# A Nanobody on the Surface of ALG13

## The surface the binder covers

The patch in question is a mix of helix and loop on UDP-N-acetylglucosamine transferase subunit ALG13, from a myxobolid parasite. In better-studied organisms, ALG13 partners with ALG14 to add the second sugar of the lipid-linked glycan used in N-glycosylation. The binder is a nanobody of 116 residues. Every structure and every effect on binding described here is computed from a predicted complex, not measured.

Target sequence: MIKSIFLTVGTTSFPELINAASSKKFCKMLKEMGIEEVTMQYGNGKTPNPHYYKSNDIKLNIFDFKNSITDDIQNCDIVICHAGSGSILEGLKHCKKLLVVINESLMNNHQIELAEKLASEEYLINCTIRNIQERFNEVFHNKLRQYHEVCDSKLGLYLTDYIKDISNSEHN

Starting binder sequence: EVQLVESGGGLVQAGGSLRLSCAASGSISSAEAVGWYRQAPGKQRVVVASIFRTGYKFYSNSVKGRFTISRDNAKNTVYLQMNSLKPEDTAVYYCWLRDEDARQYWGQGTQVTVSS

Structure prediction before any mutation:
Amino acid sequence: MIKSIFLTVGTTSFPELINAASSKKFCKMLKEMGIEEVTMQYGNGKTPNPHYYKSNDIKLNIFDFKNSITDDIQNCDIVICHAGSGSILEGLKHCKKLLVVINESLMNNHQIELAEKLASEEYLINCTIRNIQERFNEVFHNKLRQYHEVCDSKLGLYLTDYIKDISNSEHN
Amino acid sequence: EVQLVESGGGLVQAGGSLRLSCAASGSISSAEAVGWYRQAPGKQRVVVASIFRTGYKFYSNSVKGRFTISRDNAKNTVYLQMNSLKPEDTAVYYCWLRDEDARQYWGQGTQVTVSS
Repeated sequence: MIKSIFLTVGTTSFPELINAASSKKFCKMLKEMGIEEVTMQYGNGKTPNPHYYKSNDIKLNIFDFKNSITDDIQNCDIVICHAGSGSILEGLKHCKKLLVVINESLMNNHQIELAEKLASEEYLINCTIRNIQERFNEVFHNKLRQYHEVCDSKLGLYLTDYIKDISNSEHN
Repeated sequence: EVQLVESGGGLVQAGGSLRLSCAASGSISSAEAVGWYRQAPGKQRVVVASIFRTGYKFYSNSVKGRFTISRDNAKNTVYLQMNSLKPEDTAVYYCWLRDEDARQYWGQGTQVTVSS
């Protein structure tokens, strides 16, 4: 039974995602779909507002940073994450149902390119804040391809090269 | 184990209507969700509509406003009323059930063909 969500913005700030995931409308949808627990890593932004989680009887766990989020990823049924390459890779490695939320406020589109590539190959579903509820339902229902490092070595090489390109661009 | 048997598919003109039925061999009232998927030729099987145990209904964007899902728990039957059909709705439609243990069950599918 799908009961639990891990939502992460990594070590960055994505207040629009945190606010959308804490909204009355989103929390009511989660309750009606049988979600019982959400763990939310909010990074270096403001703490999430717990009001609508409490009013819908959904357990909310929050934290800003941890040494490792591997257990949070492994113990959930669905991962919602910002389009950070590290968060995407970790979700793929653990074969999680993965909803990647694009931050439309960002000036470069490298995160959009990665998310669109993986979504076109059905490894994940991407969305924006505007359609997050519909796309969450699609993640809940639809089958996604599972990433296997041994069988998907070409994708692994692509992701490695993509991360290198982002790191070099940001230094330059 | 749950067996699912679809009926009601067929050929229909664009703008027409069809009603699909799915009879389940076991109880649908305790299932996490029940619903309908479809698979067009050469494409992945994707969700069309579902009903959760809570009564919450989901519709994919392509069918919202045209299709209506319902269930009769006493008869262990799920329905899909399909109105304003389009050629793009042409597919094999599968009844689907996810039980309380997250096991998934599928019907054999029923063909829906919408001609222009």

Both chains are numbered sequentially, so the nanobody numbers follow no antibody scheme.

On the target, M29, E32 and M33 lie in a helix, as do E134, N137, F140 and H141. The loop residues M1, I2, G34, K97, E122, N142 and K143 fill in around them. The patch is therefore part greasy, part polar, with several exposed backbone groups.

The starting binder meets it mostly through CDR2. Its F52 rests against target M33, F140 and H141, and its Y56 covers M29, E32 and M33. Binder S50 hydrogen-bonds to H141, T54 to the backbone of target E32, and F58 lies on N137 and H141. In CDR1, binder E32 touches target M1, as does A102 in CDR3, where W96 also meets H141. The framework adds Y37, Q44, V47 and N61 around the edge. This design is the first current lead.

## CDR2 over M33, and the tip of CDR3

Trial 1 makes the edit F52L in CDR2. It is predicted to be harmless, with computed binding about level, and the current lead stays. The phenylalanine sits on target M33, F140 and H141; the leucine keeps M33 and F140 but lets go of H141. Around it, binder Q44 and N61 gain hydrogen bonds to target E122 and E134, R53 reaches M1, and V47 loses its backbone hydrogen bond to N142. A likely reason for the even result is that leucine is still nonpolar, which suits a methionine and a phenylalanine.

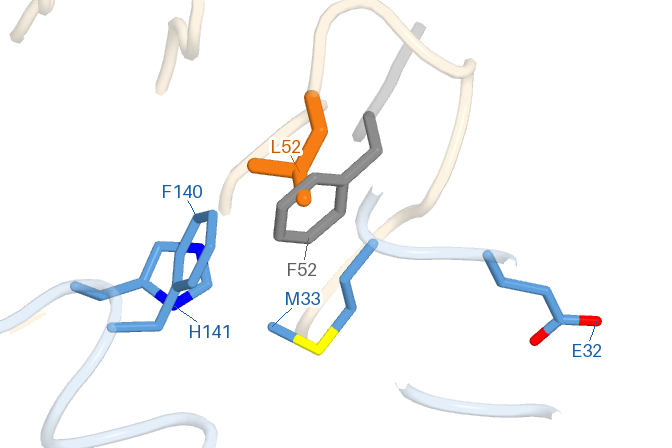
F52L, with the old side chain in gray, the new one in orange and target residues E32, M33, F140 and H141 in blue. These views use one predicted model apiece and draw its polar contacts as dashes; the text goes by what most predictions agree on, which may be fewer bonds.

Trial 2 makes the edit D101Y in CDR3. Computed binding goes up plainly, and the edited design becomes the current lead. The aspartate has no lasting contact with the target, while the tyrosine only grazes M1. So slight a touch doesn't account for the gain. One possibility is that losing a negative charge beside a nonpolar methionine helps.

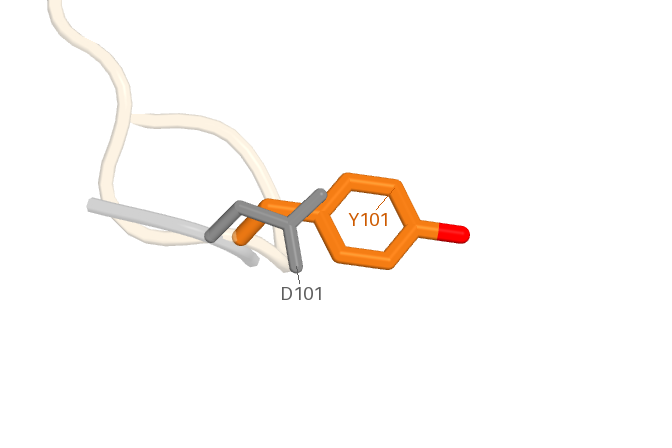
D101Y, with the old binder laid onto the new pose; no target residue is close enough to be drawn.

Trial 3 makes two edits together, T54S in CDR2 and Y101T in CDR3. The pair is predicted to be helpful, again by a plain margin, and both edits are carried forward in the new current lead. At position 54, serine keeps what threonine had: a hydrogen bond to the backbone of target E32 and contact with that residue. At position 101, threonine brushes M1 as lightly as tyrosine did. Elsewhere, binder Q44 no longer rests on E122. These contacts don't explain the improvement, and the trial can't say which edit is responsible.

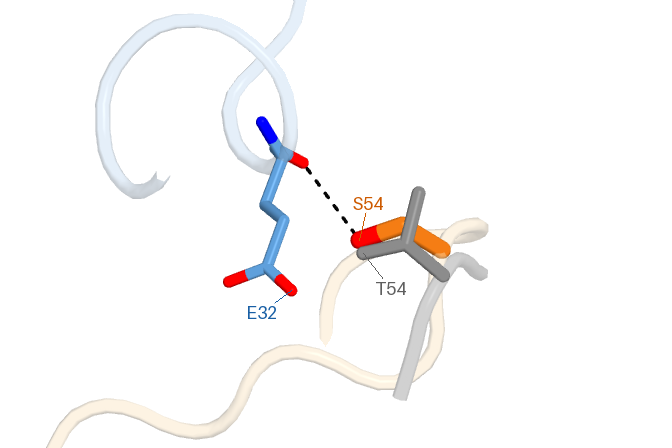
T54S, with target residue E32 drawn.

## CDR2 against E32 and H141

Trial 4 makes the edit S54G in CDR2. It is predicted to be very harmful, so the serine stays. In the current lead, S54 hydrogen-bonds to the backbone of target E32 and lies against it. With glycine, the model can't settle on a trustworthy placement of the binder, so there are no new contacts to read. Glycine has no side chain with which to make that hydrogen bond, which probably matters here.

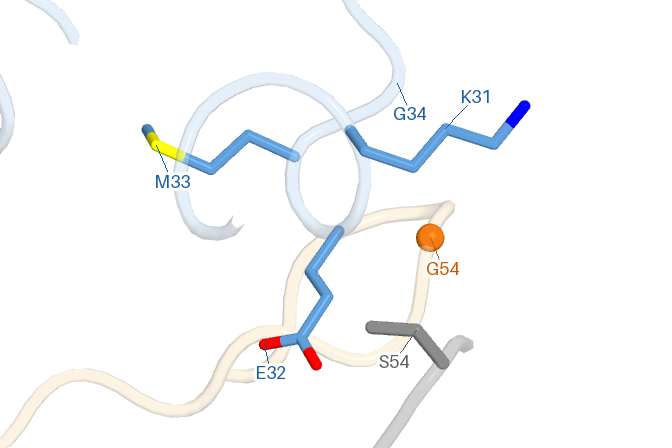
S54G, with target residues K31, E32, M33 and G34 drawn.

Trial 5 makes the edit S50M, also in CDR2. The modelled interface deteriorates sharply, and the current lead is unchanged. Binder S50 is a small residue that both hydrogen-bonds to target H141 and touches it. The methionine version yields no dependable pose. Methionine is much larger than serine, and a likely reading is that the space beside H141 doesn't welcome the extra bulk.

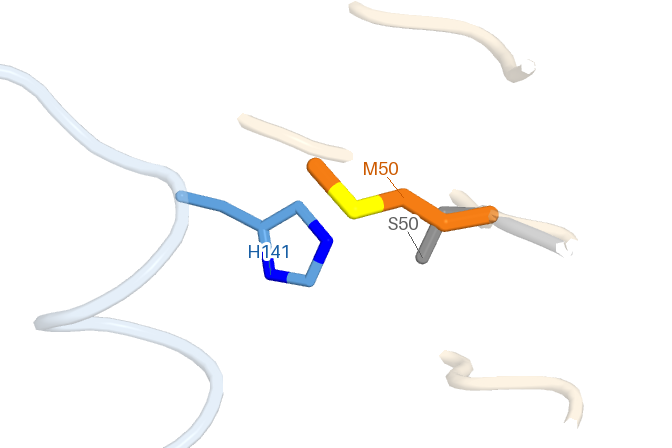
S50M, with the variant laid onto the earlier design's pose and target residue H141 drawn.

## CDR1 beside the target's first residues

Trial 6 makes the edit E32Q in CDR1; this is the binder's own E32, not the target's. It is predicted to boost binding by a plain margin, and the glutamine joins the current lead. The glutamate had only a light contact with target M1. The glutamine lies against M1 and F140 and hydrogen-bonds to the backbone of I2 and M33. Nearby, binder R98 now rests on I2, though close to the like charge of K97, and N61 contacts E134 through a side-chain hydrogen bond in place of a backbone one. Glutamine is about the same size as glutamate but uncharged, which plausibly makes it easier to place among nonpolar side chains while it still hydrogen-bonds.

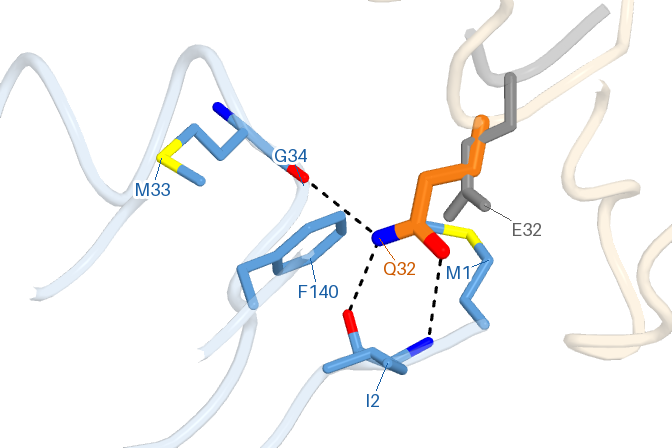
E32Q, with target residues M1, I2, M33, G34 and F140 drawn.

## The CDR2 aromatics and the CDR3 backbone

Trial 7 makes the edit Y56H in CDR2. Computed binding goes down by a large amount, and the tyrosine is kept. In the current lead, Y56 covers target M29, E32 and M33 and hydrogen-bonds to N137. With histidine, the predicted complex loses any reliable arrangement. Histidine has a smaller, more polar ring, so it probably offers the two methionines less.

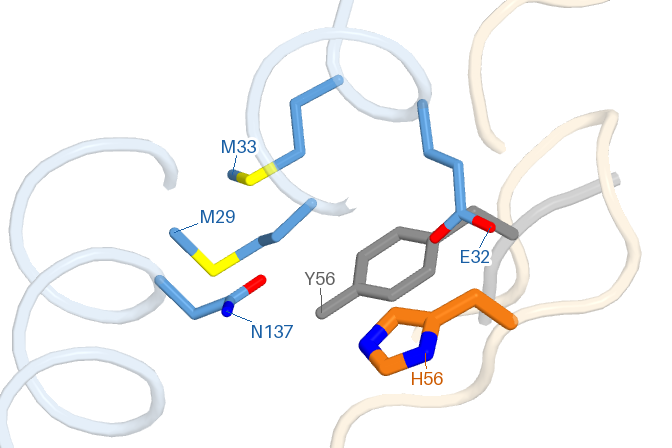
Y56H, with target residues M29, E32, M33 and N137 drawn.

Trial 8 returns to position 52 with the edit F52T. This one is predicted to diminish binding severely, and the current lead stands. The phenylalanine it replaces spans M33, F140 and H141 on the target. The threonine design gives no pose worth trusting. Threonine is smaller and partly polar, and likely covers too little of this greasy surface.

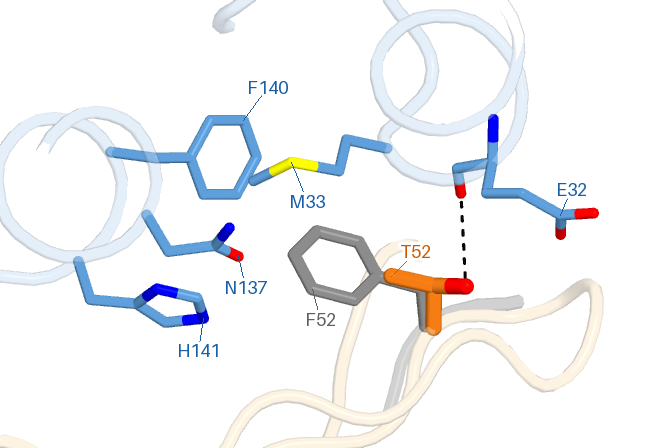
F52T, with target residues E32, M33, N137, F140 and H141 drawn.

Trial 9 makes the edit E100T in CDR3. The change is predicted to be neutral, and the current lead keeps its glutamate. Residue 100 meets target M1 through a hydrogen bond between the two backbones, and threonine preserves it. Two framework contacts drop out: V46 with N142, and the packing of N61 against E134. Since the bond at M1 involves no side chain, it is reasonable that swapping the side chain matters little.

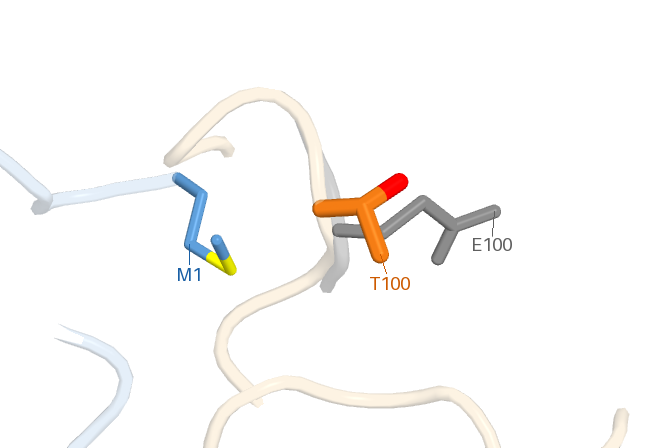
E100T, with target residue M1 drawn.

Trial 10 makes the edit F52W in CDR2. It is predicted to be strongly harmful, and the phenylalanine remains. Here the model does show contacts: tryptophan touches target E32, M33 and F140, but not H141. Binder Y37 gains a hydrogen bond to the H141 side chain, S54 gains one to the E32 side chain, and R98 reaches F140. Against that, binder Q32 loses its contact with M1 and both hydrogen bonds to the backbone of I2 and M33. Tryptophan's greater bulk may be what upsets the neighbouring CDR1 contacts.

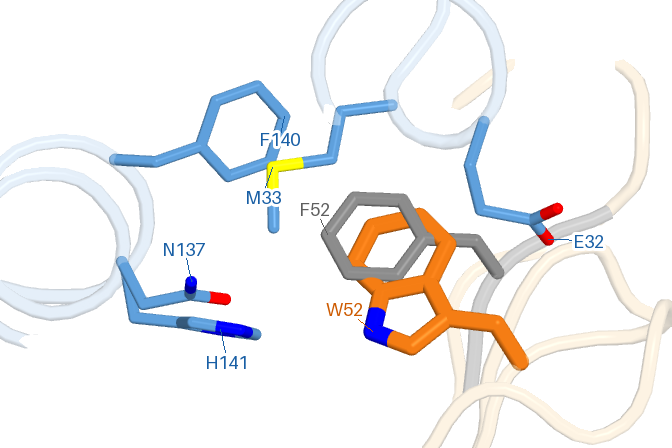
F52W, with target residues E32, M33, N137, F140 and H141 drawn.

Trial 11 makes the edit E100R in CDR3. Computed binding barely moves, so the current lead carries on as it was. Arginine reverses the charge at this position, yet the backbone pairing with target M1 persists and no other contact changes. The side chain itself seems to have little to do with the target.

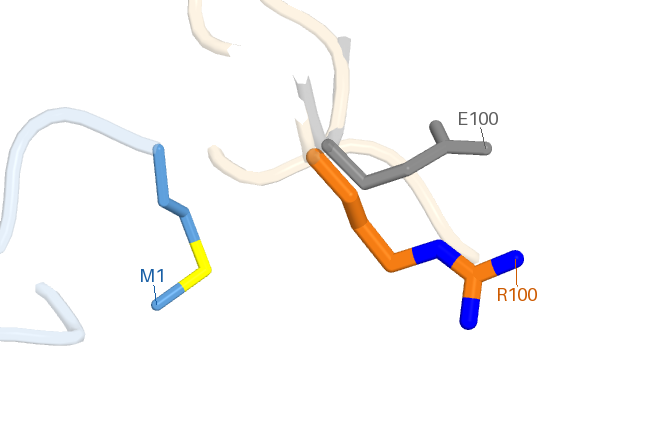
E100R, with target residue M1 drawn.

Trial 12 makes the edit Y56R in CDR2. The modelled interface deteriorates badly, and Y56 is retained. Arginine forms a salt bridge with target E32, but the contacts with M29 and M33 and the hydrogen bond to N137 are gone. The whole pose shifts, and binder Q32 loses M1 and its hydrogen bonds to the backbone of I2 and M33. One opposite-charge pair apparently doesn't make up for the tyrosine's broad aromatic contact.

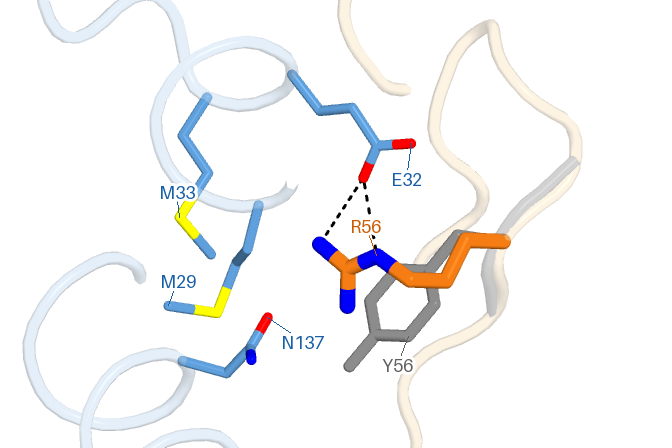
Y56R, with the old binder laid onto the new pose and target residues M29, E32, M33 and N137 drawn.

Trial 13 makes the edit E100D in CDR3. It is predicted to make no real difference, and the glutamate stays in the current lead. Aspartate keeps the negative charge on a shorter side chain, and the backbone hydrogen bond with target M1 is again intact. That fits a position whose contact comes from the backbone.

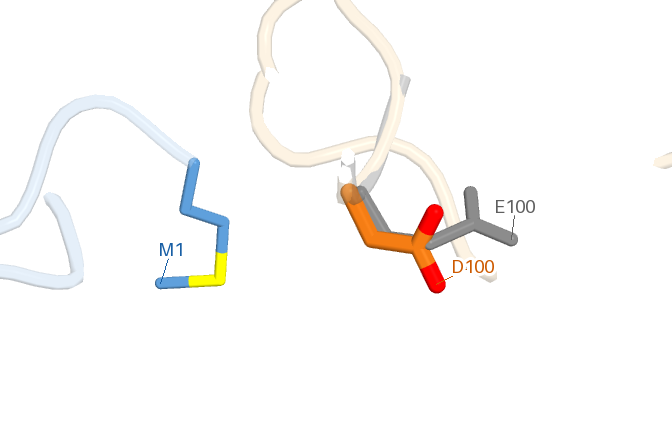
E100D, with target residue M1 drawn.

## CDR1 at M1, and CDR2 at H141

Trial 14 makes the edit Q32A in CDR1. Predicted binding falls steeply, and the glutamine is kept. Q32 touches target M1 and F140 and hydrogen-bonds to the backbone of I2 and M33. The alanine design has no pose the model can stand behind. Alanine's short nonpolar side chain can't make those hydrogen bonds, a probable cause of the loss.

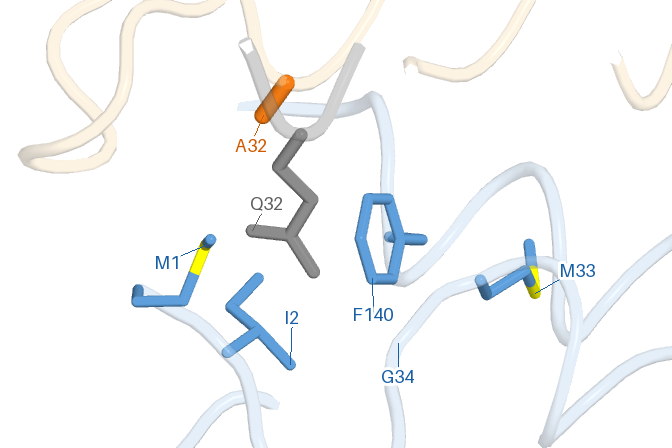
Q32A, with target residues M1, I2, M33, G34 and F140 drawn.

Trial 15 makes the edit S50N in CDR2. It is predicted to be highly damaging, and the current lead keeps its serine. S50 hydrogen-bonds to target H141 and rests on it; with asparagine, no believable placement emerges. Asparagine is polar, as serine is, but larger, so size again looks like the likelier problem.

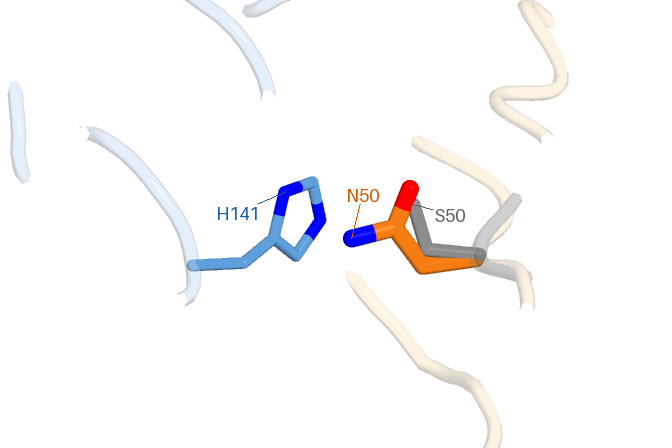
S50N, with the variant laid onto the earlier design's pose and target residue H141 drawn.

The overall best is thus the design reached in trial 6, which carries E32Q, T54S and D101T relative to the start. Its computed binding is far better than the starting design's, and the model is confident of its interface.

Final binder sequence: EVQLVESGGGLVQAGGSLRLSCAASGSISSAQAVGWYRQAPGKQRVVVASIFRSGYKFYSNSVKGRFTISRDNAKNTVYLQMNSLKPEDTAVYYCWLRDETARQYWGQGTQVTVSS

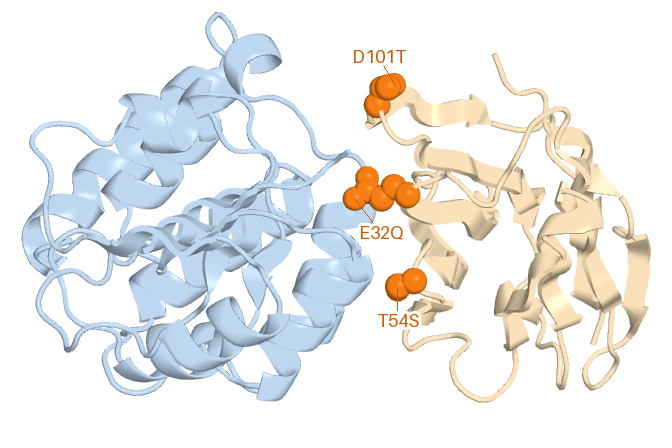
The whole final complex, with the target in pale blue, the binder in pale orange and the side chains that differ from the start as orange spheres.

## What this surface asks of a binder

The predictions favor a binder that lays CDR2 across target M29, M33, F140 and H141. Position 56 wants tyrosine; histidine and arginine both fare far worse. Position 52 wants a nonpolar side chain of middling size. Phenylalanine serves, and leucine matched it in the starting design, though it was not retried later. Threonine and tryptophan are best avoided.

Position 50 calls for a small serine beside H141, not methionine or asparagine. Position 54 needs a side chain that can hydrogen-bond to the backbone of target E32, so glycine is a poor choice. Whether serine truly beats threonine there is open, because that edit came with another.

In CDR1, position 32 favors glutamine, which is uncharged and able to hydrogen-bond near M1, I2 and M33. Glutamate does less well, and alanine much worse. In CDR3, position 100 tolerates varied side chains because its backbone does the work. At position 101, tyrosine improves on aspartate, while threonine's own share is unresolved.

Binder Y37, V47, F58, N61 and W96 also contact the patch, but no trial changes them, so keeping them is simply the cautious choice. Whether any of these designs binds in reality is still unknown.